Nanobody mutants against the thioredoxin domain of TXNDC11

The target was the thioredoxin domain of human thioredoxin domain-containing protein 11: IPAKPPVSFFSLRSPVLDLFQGQLDYAEYVRRDSEVVLLFFYAPWCGQSIAARAEIEQAASRLSDQVLFVAINCWWNQGKCRKQKHFFYFPVIYLYHRSFGPIEYKGPMSAVYIEKFVRRVMK

The starting nanobody, numbered sequentially along its chain, was: QVQLQESGGGLVQAGGSLRLSCTTSGFTSSIFEMSWFRQAPGEEREFVGAIFLKSGSTYYADSVKGRFTISRDNAKNTFYLQMNSLKTEDTAVYYCAALVIYRRGGRIIGYEYYWGQGTQVTVSS

A model of the two together, with the target as the first chain:
């Protein structure tokens, strides 16, 4: 019997596209097809990831006309994200812009500060 | 509301080829991605491949890479799955799916998959 896949982390009809099976290759295709993407790498059992969930959704609801928000479960051992990234802490947030390399967000896990960061980078 | 109809399934010998079609109707301008899934008896539904409508870029599961190709005909609102070098392990019901973006005032408020009814592909040895 194959191992059960994990379940979604974000609620149904979220403005965040949730790759809860750690589909890193799919995330890369989405990123390459989009002008600006915010990637939110999470572990579903991590308290900091859980606390950030509402903040990320709030930022997405305010910015999704300009930025595609994609979340990816990077803890599930069978997922490509877990196998390839080896993050030591969660959550990890990267902003990808077509014209720049990726920029990691290291500020407070707050929708207001995330929005300010994204808008500053997009100037 | 998006409606999907698959066609083209059937019986084929191992090593053979088959082309599946998926015709879309309804509010198709909201579709972000068209994809193919398959489900063998007693198995969970598994991803086969996808095409992003904006760019035309494609992505495939490792098990079908190099053998299956997704393409589209925008004039007919039809997406295709060309299946070559078929194996008995490819026997399944194949479903097309549309990932739809819901927007309000230009902002994304959700995503949803819509599914076709499925078409049977049987690969005999």

All structures and binding effects described here came from computer prediction, not from measurement at the bench.

The first mutant combined F52→V in CDR2 with G106→Y in CDR3. Binder F52 had rested against target Y26, Y29 and V30, while G106 grazed target S64 and D65. Computed binding went down sharply, and the nanobody could no longer be placed reliably. Valine was probably too short to cover the aromatic patch, although a bulky tyrosine in place of glycine could also have disturbed CDR3.

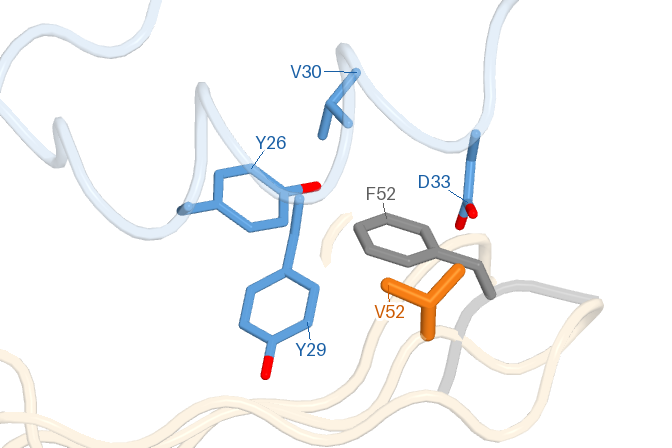
F52→V beside target Y26, Y29, V30 and D33, with the old side chain gray, the new one orange and target residues blue. Dashes in these pictures mark polar contacts in a single prediction; the description keeps to bonds found in a majority of the models.

I108→N and G110→L were tried together in CDR3. I108 had packed against target P15 and S64, with a backbone hydrogen bond to S64, and G110 had brushed target R13, S14 and P15. The pair was far inferior to the starting design by the score. No trustworthy complex emerged. A polar amide may have suited the target proline poorly, or leucine may have found no room where glycine had fitted.

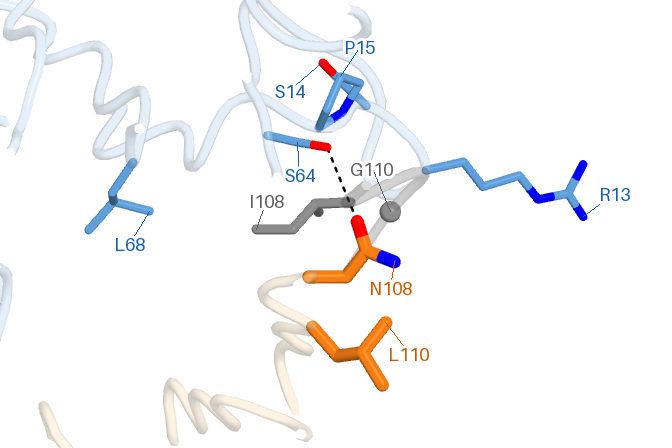
I108→N and G110→L near target R13, S14, P15, S64 and L68.

The next mutant carried S55→W, Y59→R and Y102→W. In CDR2, S55 had hydrogen-bonded to target D33 and Y59 had lain against target D25, Y26 and Y29; in CDR3, Y102 had touched target R13. Computed binding stayed about level. The nanobody docked differently, with R59 hydrogen-bonding to target Q21 and Y26 and touching Q23, W55 skimming target Y29, and W102 lacking a steady partner. The new contacts may have offset the lost ones.

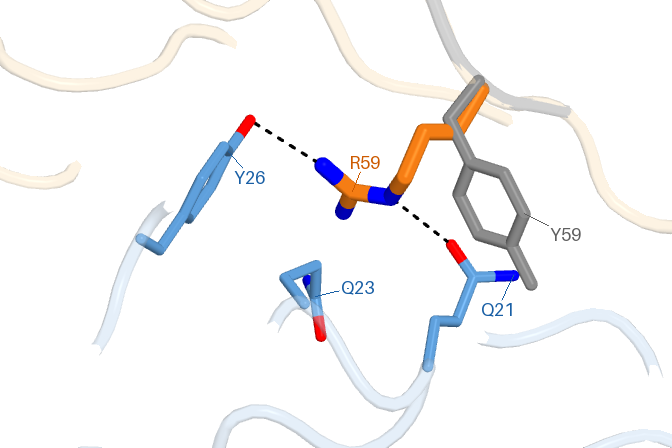
Y59→R with target Q21, Q23 and Y26, the old binder superimposed on the new pose.

Y111→F removed the hydroxyl from a CDR3 ring that sat on target P15, V16 and L17. It was expected neither to help nor to hurt, so the starting design remained the running best. F111 kept those neighbors and added target L68, suggesting that this nonpolar patch had little use for the hydroxyl.

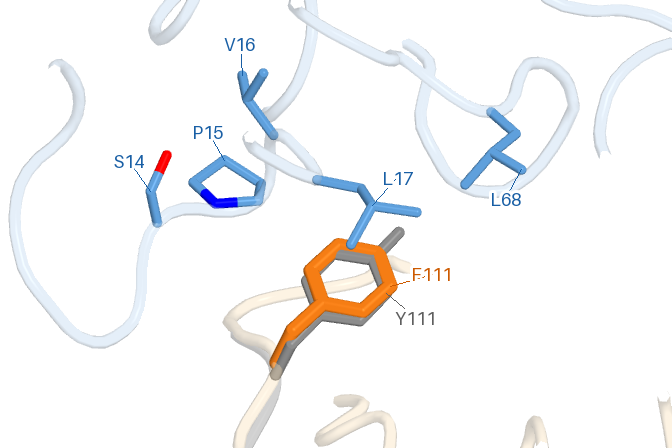
Y111→F among target S14, P15, V16, L17 and L68.

L99→D and Y102→E put acidic groups into CDR3, where L99 had lightly touched target L17 and Y26, and Y102 had leaned on target R13. These replacements were expected to hurt badly, and the model found no dependable binding mode. The cost of stripping water from an aspartate beside nonpolar side chains was a plausible cause, but the glutamate could not be excluded.

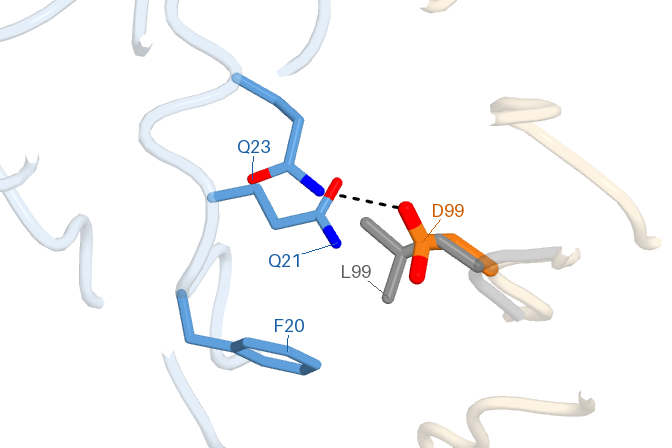
L99→D with target F20, Q21 and Q23, the old binder superimposed on the new pose.

F52→H changed only the binder ring lying against target Y26, Y29 and V30. Computed binding went down steeply, and the placement of the nanobody became uncertain. Here the loss could be assigned to position 52. Histidine is aromatic but smaller and more polar than phenylalanine, so the patch seemed to need a large nonpolar face, consistent with the earlier valine mutant.

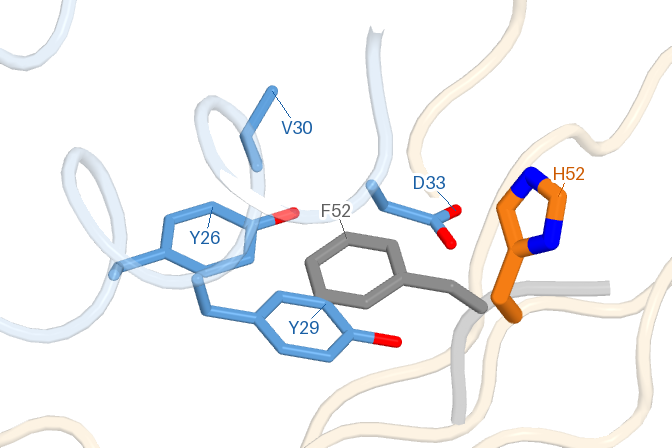
F52→H facing target Y26, Y29, V30 and D33.

R107→L and E112→P removed charges from CDR3. R107 had packed against target R62 and D65, and E112 had formed a salt bridge with target R13. By the score, the mutant was on a par with the running best, and it was not kept. L107 still touched target D65, P112 had no lasting contact, and binder F32 and Y111 gained target V30 and L68, respectively. The salt bridge therefore looked dispensable.

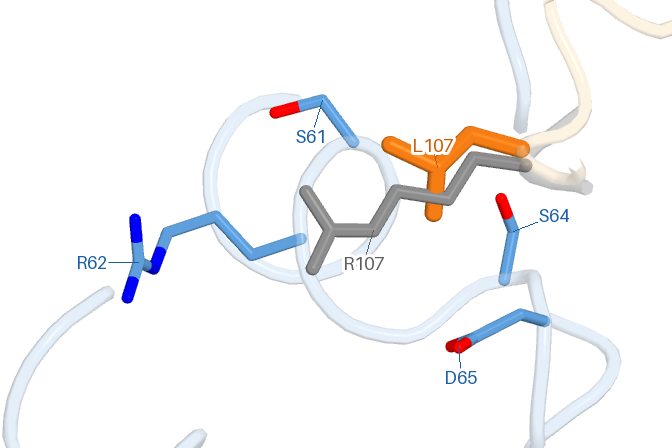
R107→L near target S61, R62, S64 and D65.

S57→N, Y111→F and Y113→F came as a set. S57 in CDR2 had hydrogen-bonded to target D33, Y111 had covered target P15, V16 and L17, and Y113 in CDR3 had made no steady contact. Computed binding went up greatly, and this became the running best. N57 kept the bond to target D33, F111 added target L68, and F113 settled against target Y26. Elsewhere, binder F47 met target Y29 and binder Y59 hydrogen-bonded to D33, while a salt bridge from binder D62 to target K80 disappeared. Since Y111→F alone had been neutral, the gain probably required at least one of the other replacements, perhaps through the added aromatic packing at 113.

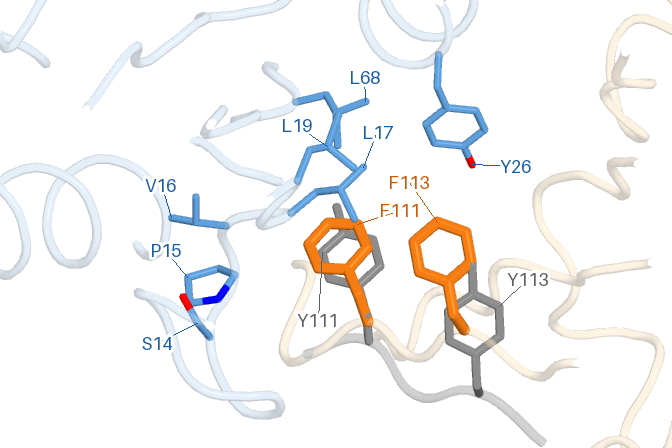
Y111→F and Y113→F with target P15, V16, L17, L19, Y26 and L68.

On that background, E33→S shortened a CDR1 residue that had both packed against target Y26 and hydrogen-bonded to it. The mutant was superior by the score and took over as the running best. S33 preserved the hydrogen bond, and neighboring binder F32 came to rest on target V30. Serine likely supplied the polar partner without holding a charge beside an aromatic surface.

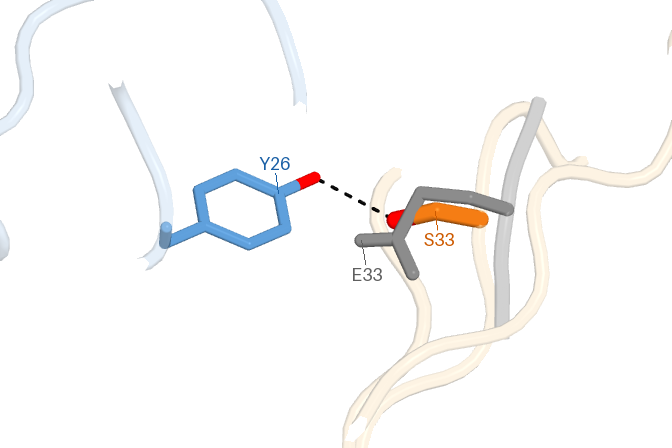
E33→S next to target Y26.

F32→L then replaced the CDR1 ring that touched target V30. Computed binding hardly moved, and phenylalanine stayed. L32 had no consistent partner, and binder F111 lost a backbone hydrogen bond to target L12. Salt bridges appeared from binder E44 to target K83 and from binder E112 to target R13, possibly making up the difference.

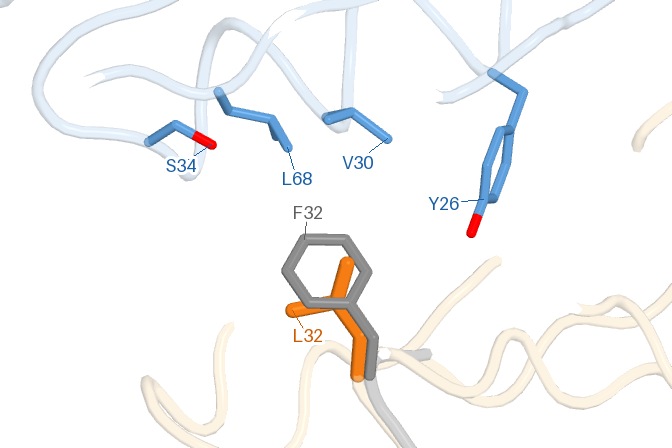
F32→L near target Y26, V30, S34 and L68.

Another mutant joined I108→L, F111→Y and F113→M. On the target, I108 had contacted P15 and S64, F111 had covered P15, V16, L17 and L68 while bonding to the L12 backbone, and F113 had touched L19 and Y26. The combination was expected to hurt. L108 held S64 but lost P15, Y111 kept its packing but lost the backbone bond, and M113 retained only Y26. Thinner nonpolar contact along CDR3 was a reasonable explanation, though no single replacement could be blamed.

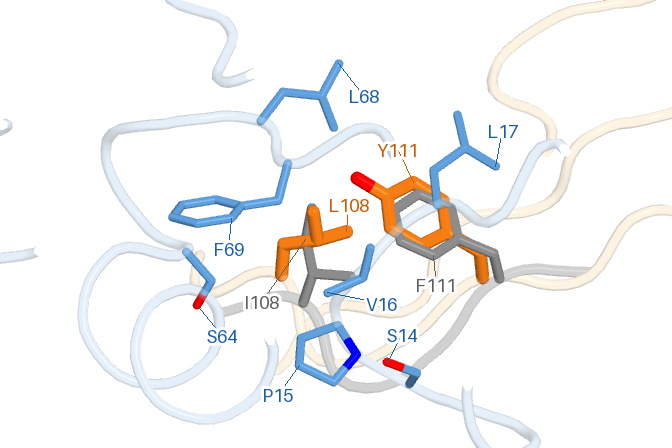
F111→Y and I108→L with target P15, V16, L17, S64 and L68.

F32→Y and L99→N added polar groups where F32 had met target V30 and L99 had packed against target L17 and Y26. Computed binding went down relative to the running best. Y32 still reached V30, whereas N99 traded its packing for a hydrogen bond to Y26, and binder I108 slipped off target P15. The new bond may not have repaid the lost hydrophobic contact.

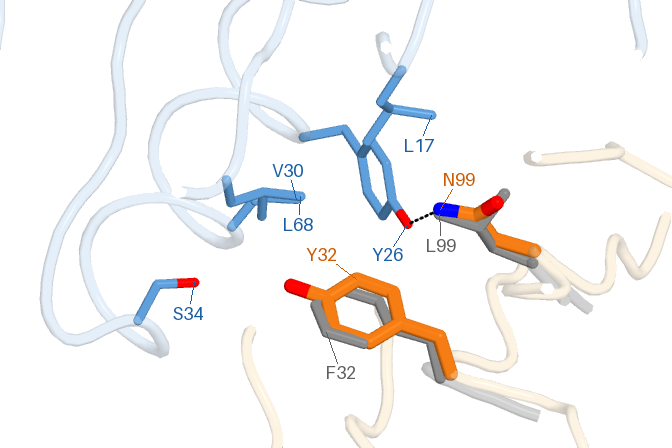
F32→Y and L99→N beside target L17, Y26, V30, S34 and L68.

Y59→D was paired with I108→Y. Y59 had lain along target Y29, R32 and D33, hydrogen-bonding to D33, and I108 had sat on target P15 and S64. The score put this mutant about even with the running best, which stood. The nanobody shifted, with D59 forming a salt bridge to target K80 but also approaching the like-charged target D25, and Y108 lying on target S64, V67 and L68. Binder F47 and F52 lost some packing, so gains and losses apparently cancelled.

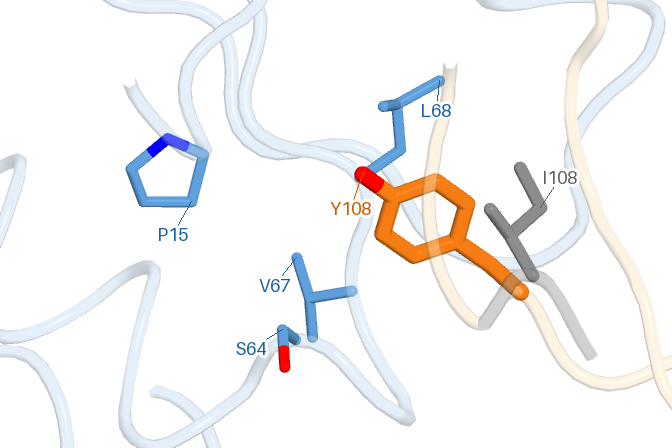
I108→Y with target P15, S64, V67 and L68, the old binder superimposed on the new pose.

M34→L in CDR1 and I101→V in CDR3 altered residues with no steady hold on the target. They were expected to help slightly, and both were carried into the running best. Neither new side chain engaged the target, although framework E44 gained packing and a hydrogen bond with target W76, and binder F52 regained target Y26. Direct contacts did not explain the small gain; a subtle adjustment of the loops was possible.

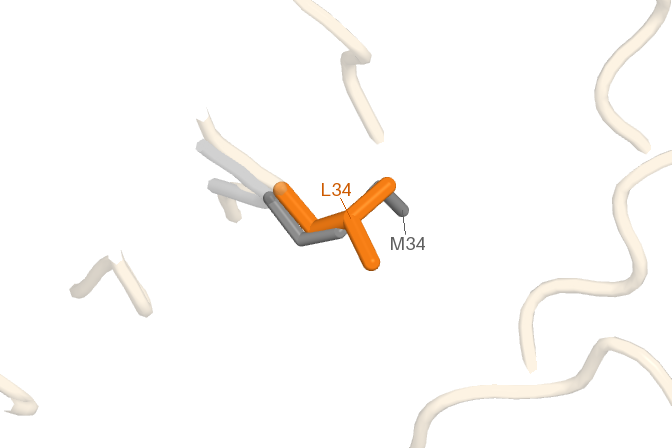
M34→L, with no target residue close enough to be drawn.

L99→N was also combined with R104→S. L99 had rested on target L17 and Y26, while R104 in CDR3 had no regular partner. This mutant was slightly inferior by the score. N99 again exchanged packing for a hydrogen bond to Y26, S104 stayed unengaged, and binder E44 moved from target W76 and N77 to Q78. Both asparagine mutants pointed toward a preference for leucine at 99, though neither isolated it.

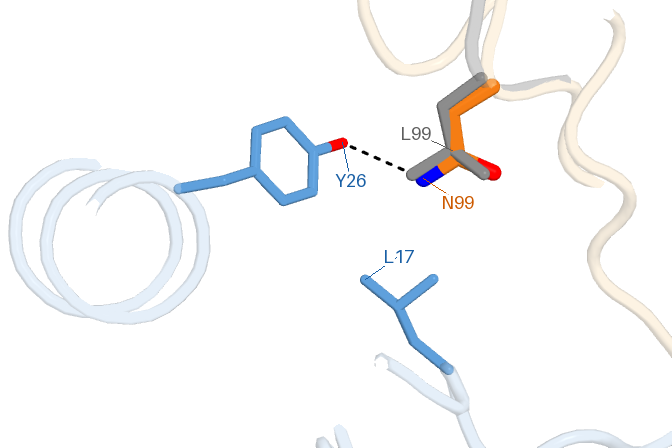
L99→N beside target L17 and Y26.

F32→L and S55→H changed a ring that by now touched target V30 and L68 and a serine that hydrogen-bonded to target D33. Computed binding went down. L32 made no stable contact, and H55 only grazed D33. Because F32→L had been neutral earlier, suspicion fell on histidine or on the combination. Yet the differently docked S55→W mutant had lost the same bond without a net penalty, so its value probably depended on context.

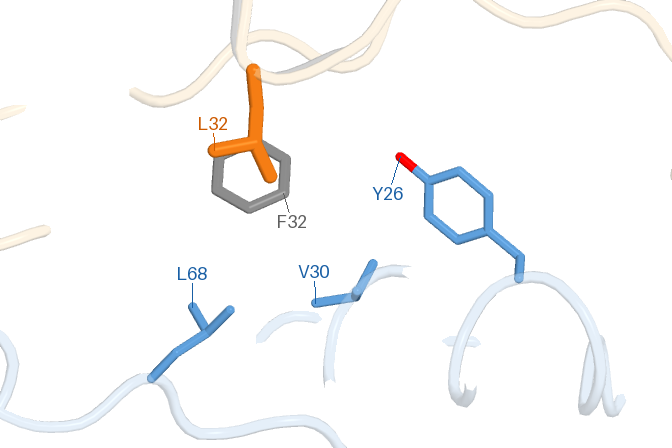
F32→L near target Y26, V30 and L68.

L99→P and F111→Y altered the leucine on target L17 and Y26 and the ring on target P15, V16, L17 and L68. The pair was expected to hurt a little and was set aside. P99 kept L17 but lost Y26, while Y111 lost V16 and moved its backbone hydrogen bond from target L12 to S14. Proline's shorter reach and constrained backbone may have reseated CDR3, although the tyrosine could have contributed.

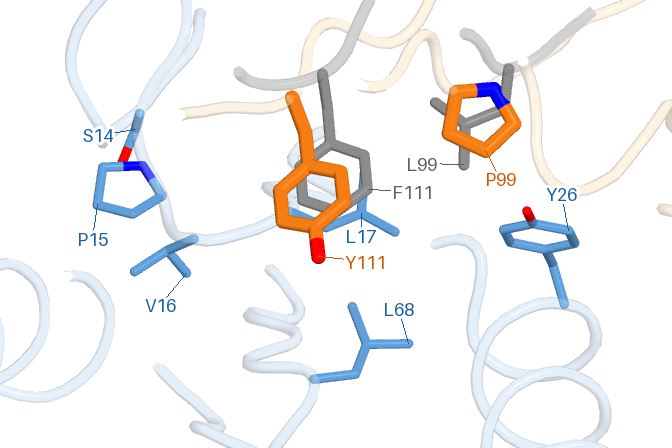
F111→Y and L99→P with target S14, P15, V16, L17, Y26 and L68.

The best design overall carried E33→S, M34→L, S57→N, I101→V, Y111→F and Y113→F. It was far superior to the start by the score, and its interface was predicted with confidence.

Its sequence was: QVQLQESGGGLVQAGGSLRLSCTTSGFTSSIFSLSWFRQAPGEEREFVGAIFLKSGNTYYADSVKGRFTISRDNAKNTFYLQMNSLKTEDTAVYYCAALVVYRRGGRIIGFEFYWGQGTQVTVSS

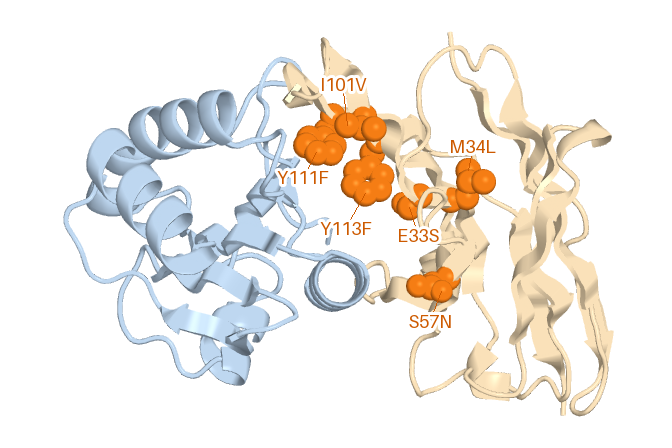
The whole final complex, with the target pale blue, the binder pale orange and side chains that differ from the start as orange spheres.

The predictions favored a binder that covered target Y26, Y29 and V30 with large nonpolar side chains. Phenylalanine at binder position 52 had the clearest support, with F47, Y59, L99 and F113 completing that cover. Neutral polar residues suited the hydrogen-bonding sites: serine was preferred to glutamate at binder position 33, facing target Y26, while binder S55 and N57 bonded to target D33. The other patch, around target P15, V16, L17 and L68, took an aromatic ring at binder position 111 and a bulky residue such as isoleucine at 108.

The predictions disfavored a smaller or more polar residue at binder position 52. On the weaker evidence of combined replacements, they also argued against aspartate, asparagine or proline at 99, asparagine or leucine at 108, methionine at 113, and bulk in place of G106 or G110. Peripheral salt bridges seemed expendable, and the favored designs relied on close nonpolar packing bordered by hydrogen bonds.